Editing a helical minibinder against an Ap4A HIT family hydrolase

The target was a diadenosine tetraphosphate (Ap4A) hydrolase of the HIT family, from Marinomonas. Its site lay mainly on two helical stretches, where leucines sat among acidic and basic side chains.

Target sequence: MFELDAVLQKDSVLIGDLKLCQVRLINNRNAPWVILVPKRAYVEEIHQLDHSDRIQLMAESCLMAETMQDLFSPDKLNVAAIGNKVRQLHLHHVARFEADECWPEPVWGKISSKHYSDQELADILQKFKRLLGDELIEPCNG

Starting binder, 66 residues: GPPLSPASERRVLEIFEQIVQLKRELAAVKAALEADPDATEDDYQDAMDSHMRKRSKLQEQLAQIR

Computed backbone of the complex, before any changes:
Amino acid sequence: MFELDAVLQKDSVLIGDLKLCQVRLINNRNAPWVILVPKRAYVEEIHQLDHSDRIQLMAESCLMAETMQDLFSPDKLNVAAIGNKVRQLHLHHVARFEADECWPEPVWGKISSKHYSDQELADILQKFKRLLGDELIEPCNG
Amino acid sequence: GPPLSPASERRVLEIFEQIVQLKRELAAVKAALEADPDATEDDYQDAMDSHMRKRSKLQEQLAQIR
């Protein structure tokens, strides 16, 4: 049975569910940062997904990249799976700006952390939900 | 970055809504092509190319404001 890792749950806010992935916003206003968490038990690496899930993951990653381009107009997107601390597979999508704190370095270990305010969260979550639209489905077994 | 003026914020919201509408229109075109027995791969590609071109123009406008 799929269960979200406690660290991911603590450090992020739910945007919604896609067909394969739970979509979550990392709670750090200093970098627009989303993770896709495939709703599959015992998956730590992409190659452990079956073939159809790997294709679906890529489709959902591209959907997320398009969504983040629309929302944030970044100079680049960084897409990565980095599971050294949290082993559960989660695919990062980070909007990068030449003016951000650590360009051109990856954000890991290089940016400060600051939570979104409640109003900032409400606004950004609404925009994500509007752009993802009908791609968002009801959560599986709540 | 500095806060946007109220006029710029309204313009961003307008462009955001246009992007949402473009995505809905693409979904409708794809559904129509799915139902059309004469639809070809070129029809799907034309729909995608038109969508991407319109979307890119809106994204450029957003980048100029933000």

All structures and binding outcomes described here were computed, and none was measured.

On the binder's first helix, Phe16 lay against target Lys127, Arg130 and Leu131, Glu17 paired with target Arg130, and Lys23 hydrogen-bonded to the backbone of target Leu131. From the second helix, Arg55 and Gln59 reached the acidic patch formed by target Glu66 and Asp70. Each round edited the best design so far, called the template.

1. Changing binder valine 20 to glutamate weakened predicted binding. The valine, on the first helix, had rested against target Arg130, and the variant had no reliable pose. Although glutamate can pair with arginine, a nonpolar contact apparently served better here.

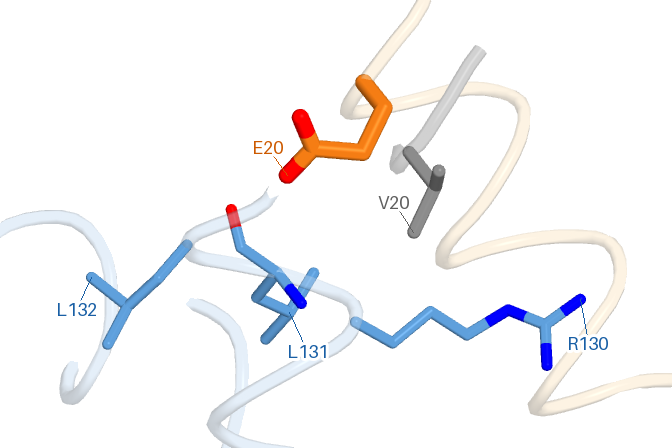
Valine 20 to glutamate, with the old side chain gray, the new one orange, and target Arg130, Leu131 and Leu132 blue. Only one of the repeated predictions is pictured each time, with dashes for its possible hydrogen bonds; the description keeps to bonds found in a majority of the models.

2. Glutamate 17 to glutamine left predicted binding about the same, and the template was retained. The salt bridge to target Arg130 disappeared, but binder Glu9 gained one to target Lys127 and nearby packing shifted. Either the original bridge contributed little or the new contacts compensated.

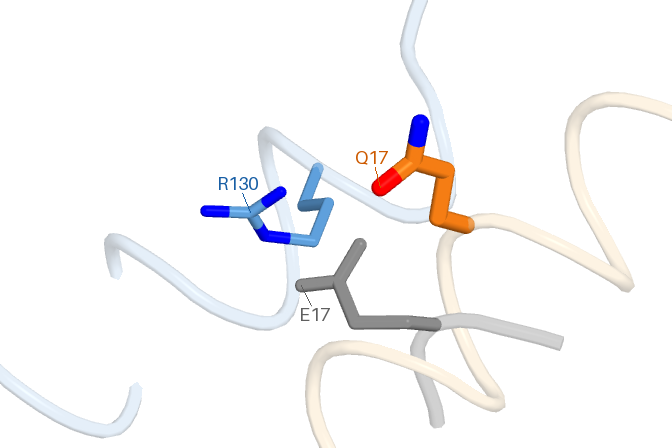
Glutamate 17 to glutamine, beside target Arg130.

3. With isoleucine 19 changed to glutamate, predicted binding was weaker. This first-helix isoleucine had touched target Asp70, and the variant could not be placed with confidence. Setting one carboxylate beside another probably introduced repulsion.

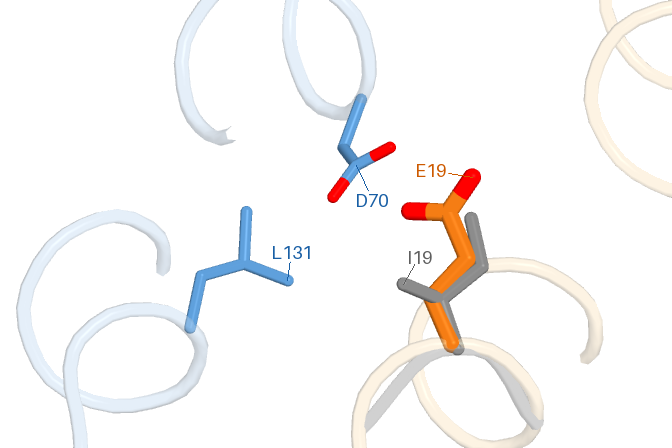
Isoleucine 19 to glutamate, laid onto the template's pose near target Asp70 and Leu131.

4. Leucine 13 to tyrosine and phenylalanine 16 to aspartate together gave weaker predicted binding. Leu13 had only grazed target Lys127, whereas Phe16 had covered target Lys127, Arg130 and Leu131. No dependable pose emerged. A charge in place of the ring was a plausible cause, but the two edits were not separated.

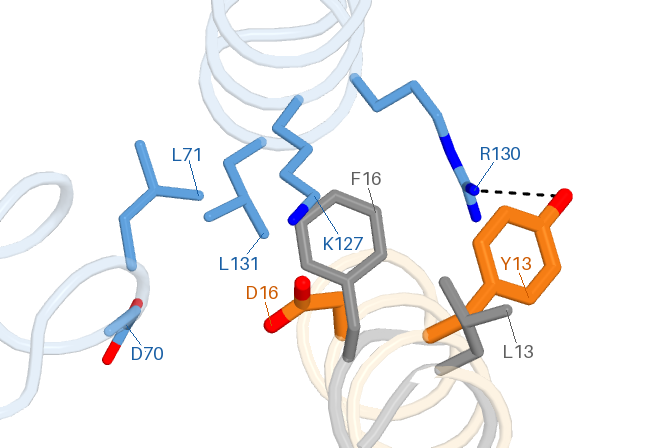
Leucine 13 to tyrosine and phenylalanine 16 to aspartate, with target Leu71, Lys127, Arg130 and Leu131.

5. Valine 12 to phenylalanine strengthened predicted binding, and the variant became the template. The valine had made no lasting contact, but the ring reached from the first helix to target Lys127, whose long hydrocarbon stem offers a surface for packing. That added reach probably explained the gain, although binder Arg66 also rearranged around target Ser73 and formed a salt bridge with target Asp75.

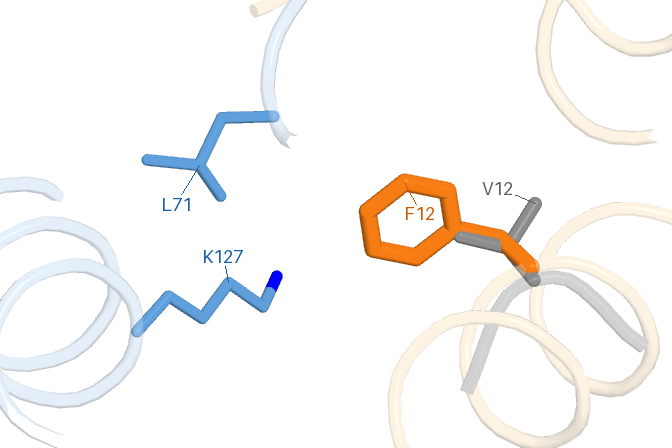
Valine 12 to phenylalanine, near target Leu71 and Lys127.

6. Phenylalanine 16 to threonine was combined with arginine 66 to glutamate, and predicted binding weakened. Thr16 still touched target Arg130 and Leu131 and hydrogen-bonded to the arginine, but no longer reached target Lys127. At the binder's tail, Glu66 lost the contacts with target Ser73, Asp75 and Phe97. Either the smaller side chain or the charge reversal could have been responsible.

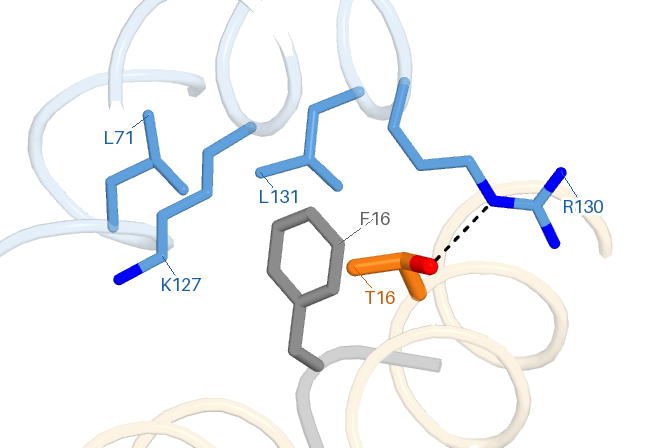
Phenylalanine 16 to threonine, among target Leu71, Lys127, Arg130 and Leu131.

7. Shortening isoleucine 19 to valine made no appreciable difference to predicted binding, so isoleucine stayed. Both side chains lay against target Asp70, suggesting that a branched, nonpolar residue could lose a carbon here and still do the job.

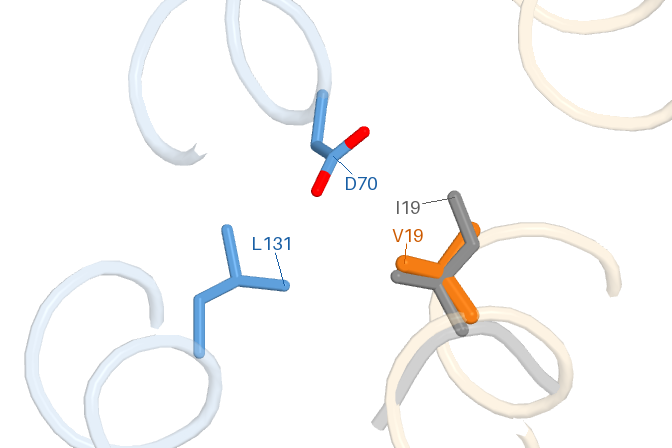
Isoleucine 19 to valine, beside target Asp70 and Leu131.

8. Phenylalanine 16 to glutamine, together with arginine 55 to valine, made predicted binding much weaker. The pair removed both the ring lying on target Lys127, Arg130 and Leu131 and the charge pairing with target Glu66 and Asp70. No trustworthy pose remained, and with both helices altered the loss could not be apportioned.

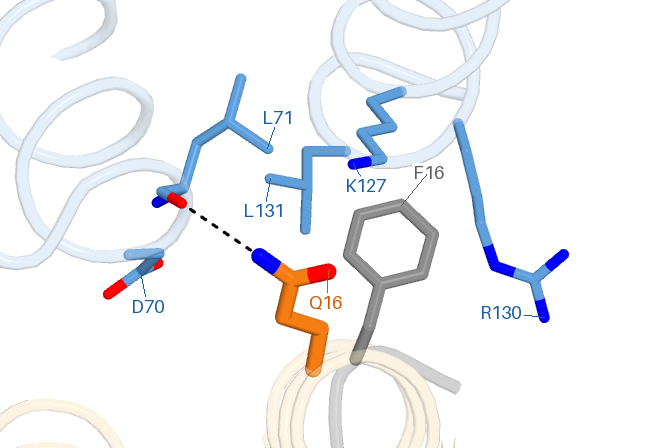
Phenylalanine 16 to glutamine, with target Leu71, Lys127, Arg130 and Leu131.

9. When phenylalanine 16 was changed to leucine, predicted binding grew stronger, and the edit joined Phe12 in the template. Leu16 kept contact with target Lys127 and Leu131 while exchanging target Arg130 for Leu71. Binder Glu9 and Leu13 also engaged target Lys127, and binder Ile19 reached target Leu131. The smaller hydrophobic group probably fitted between the target's leucines more neatly, letting its neighbours settle.

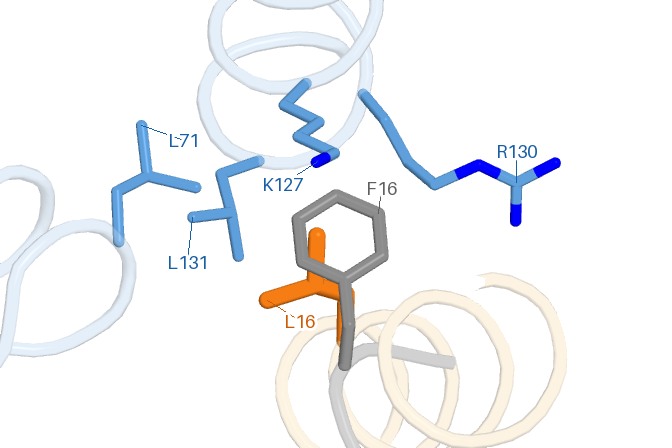
Phenylalanine 16 to leucine, among target Leu71, Lys127, Arg130 and Leu131.

10. Leucine 62 to phenylalanine produced far weaker predicted binding. Either residue touched target Asp70 from the second helix, but with the ring present, binder Leu16, Ile19 and Arg24 lost contacts with target Leu71, Asp70 and Asp134, respectively. The extra bulk may have displaced the first helix.

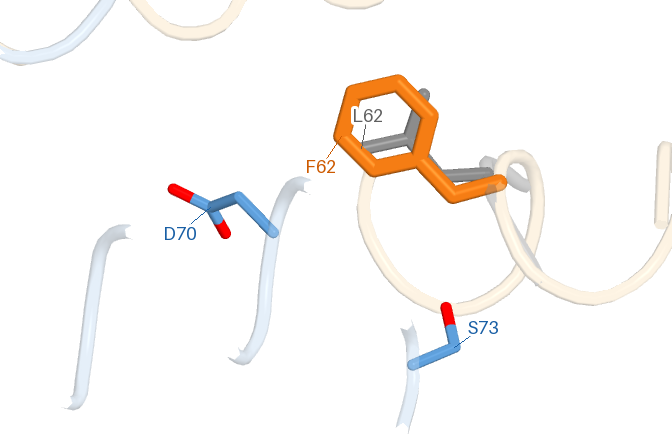
Leucine 62 to phenylalanine, near target Asp70 and Ser73.

11. After isoleucine 19 was changed to methionine, predicted binding was much weaker. Methionine touched the same target residues, Asp70 and Leu131, while binder Arg55 traded its salt bridge with target Glu66 for other contacts with that residue. These small shifts did not explain so large a loss, though a compact, branched shape may matter here.

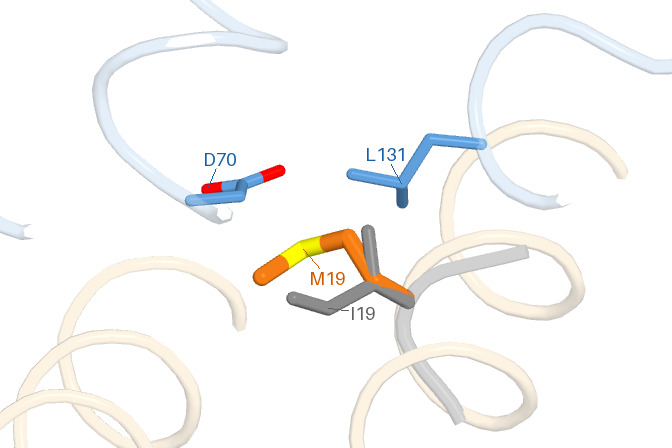
Isoleucine 19 to methionine, beside target Asp70 and Leu131.

12. Arginine 55 to asparagine weakened predicted binding. Salt bridges from the second helix to target Glu66 and Asp70 gave way to a hydrogen bond with Asp70, and first-helix contacts shifted too. A short, neutral amide seemed a poor substitute for a positive charge facing this acidic patch.

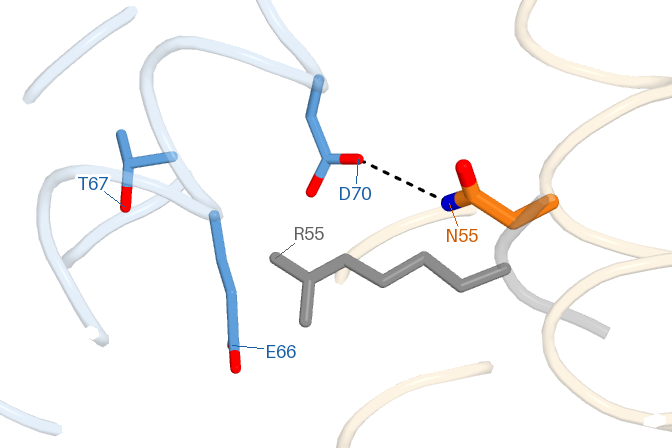
Arginine 55 to asparagine, with target Glu66, Thr67 and Asp70.

13. The edit of lysine 23 to arginine led to weaker predicted binding. Both the charge and the hydrogen bond to the backbone of target Leu131 survived, so the contacts offered no clear reason. The broader guanidinium group may have fitted less comfortably.

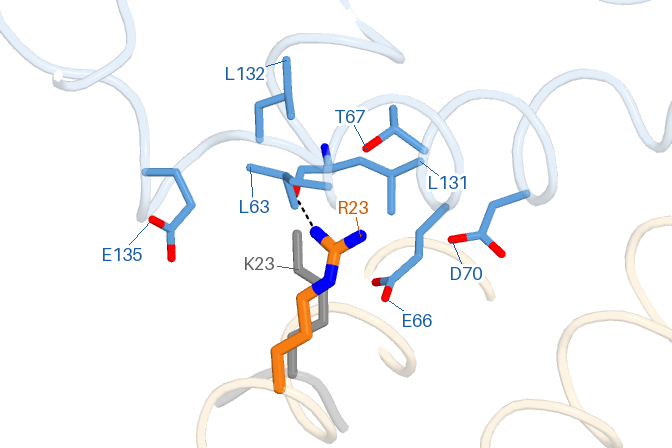
Lysine 23 to arginine, with target residues including Glu66, Asp70, Leu131 and Glu135.

14. Changing phenylalanine 12 to isoleucine weakened predicted binding greatly. The template's ring lay against target Leu71 and Lys127, whereas isoleucine held no stable contact, and binder Ile19 also parted from target Leu131. Like the original valine, isoleucine was apparently too short, however hydrophobic.

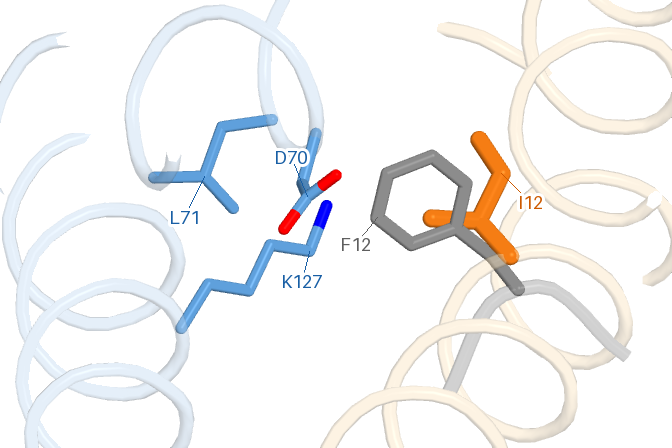
Phenylalanine 12 to isoleucine, near target Asp70, Leu71 and Lys127.

15. Glutamate 17 to proline left predicted binding far weaker. The salt bridge with target Arg130 dwindled to a glancing touch, and binder Leu13 and Leu16 came away from target Lys127. Since glutamine had shed the same bridge harmlessly, the likelier cause was distortion of the first helix by proline, which cannot donate a backbone hydrogen bond.

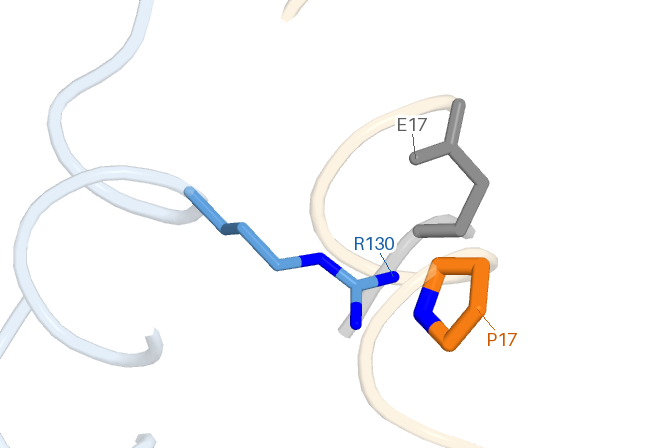
Glutamate 17 to proline, beside target Arg130.

16. With arginine 55 changed to glutamine, predicted binding became much weaker. The arginine had bridged target Glu66 and Asp70, and the variant found no convincing pose. This again pointed to a need for positive charge, though the contacts did not show why glutamine fared worse than asparagine.

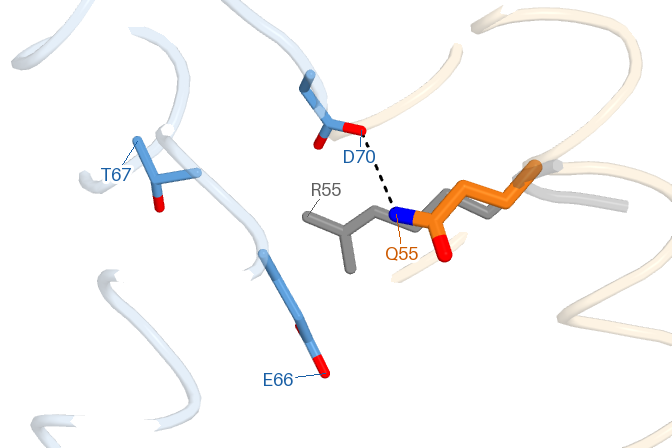
Arginine 55 to glutamine, with target Glu66, Thr67 and Asp70.

17. Glutamine 59 to lysine sharply weakened predicted binding. Gln59 had lain against target Asp70 and hydrogen-bonded to it, and the variant's placement was uncertain. An opposite charge was evidently not enough: the amide's geometry may have mattered, or lysine may have been repelled by binder Arg55, one helical turn away.

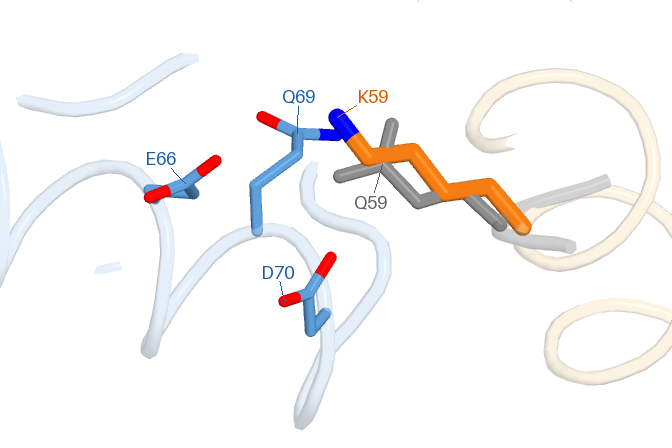
Glutamine 59 to lysine, near target Glu66, Gln69 and Asp70.

18. Glutamate 17 to aspartate and arginine 66 to threonine together strengthened predicted binding, and both entered the template. Asp17 preserved the salt bridge to target Arg130, and binder Lys23 gained one to target Glu135. Arg66 had by now sat near the like charge of target Lys127, whereas Thr66 made no persistent contact. Relief of that repulsion, the shorter acid, or both could have helped.

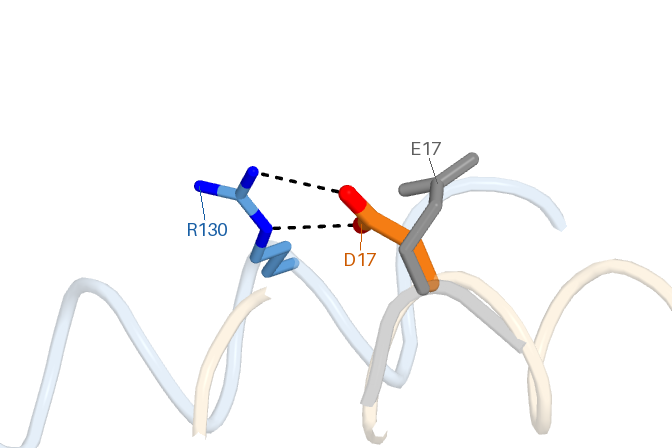
Glutamate 17 to aspartate, beside target Arg130.

19. Leucine 13 to tryptophan with lysine 23 to histidine gave much weaker predicted binding. Leu13 had rested on target Lys127 and Arg130, while Lys23 had engaged target Glu135 and the backbone of target Leu131. The variant could not be positioned reliably. Tryptophan may have been too bulky, or histidine too short and weakly charged, but neither was tested alone.

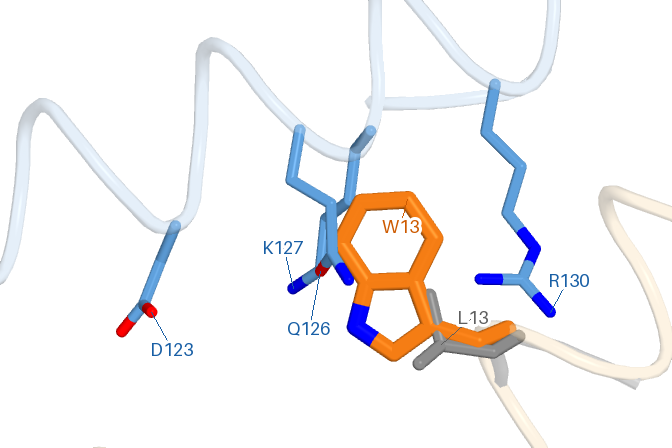
Leucine 13 to tryptophan, laid onto the template's pose near target Asp123, Gln126, Lys127 and Arg130.

The best design was the template from round 18, with far stronger predicted binding than the start. It carried valine 12 to phenylalanine, phenylalanine 16 to leucine, glutamate 17 to aspartate and arginine 66 to threonine.

Final sequence: GPPLSPASERRFLEILDQIVQLKRELAAVKAALEADPDATEDDYQDAMDSHMRKRSKLQEQLAQIT

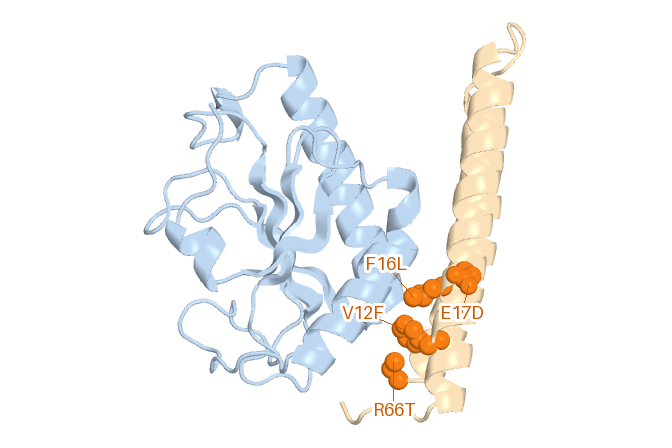
The final complex, with the target pale blue, the binder pale orange, and side chains differing from the start as orange spheres.

The predictions favored a nonpolar face on the binder's first helix, fitted to target Leu71, Lys127 and Leu131: a ring at position 12, leucine at 16, isoleucine or valine at 19, and valine at 20, with Leu13 alongside. Around it, binder Glu9, Asp17, Lys23 and Arg24 paired with target Lys127, Arg130, Glu135 and Asp134, respectively, although the bridge from position 17 had seemed dispensable. On the second helix, they favored Arg55 facing target Glu66 and Asp70, with binder Gln59 and Leu62 against the same aspartate.

The predictions argued against acids at binder positions 19 and 20, short side chains at 12, proline at 17, methionine at 19, arginine at 23, neutral residues at 55, lysine at 59 and phenylalanine at 62. At this site, a side chain of the appropriate charge or polarity still appeared to need a matching length and shape.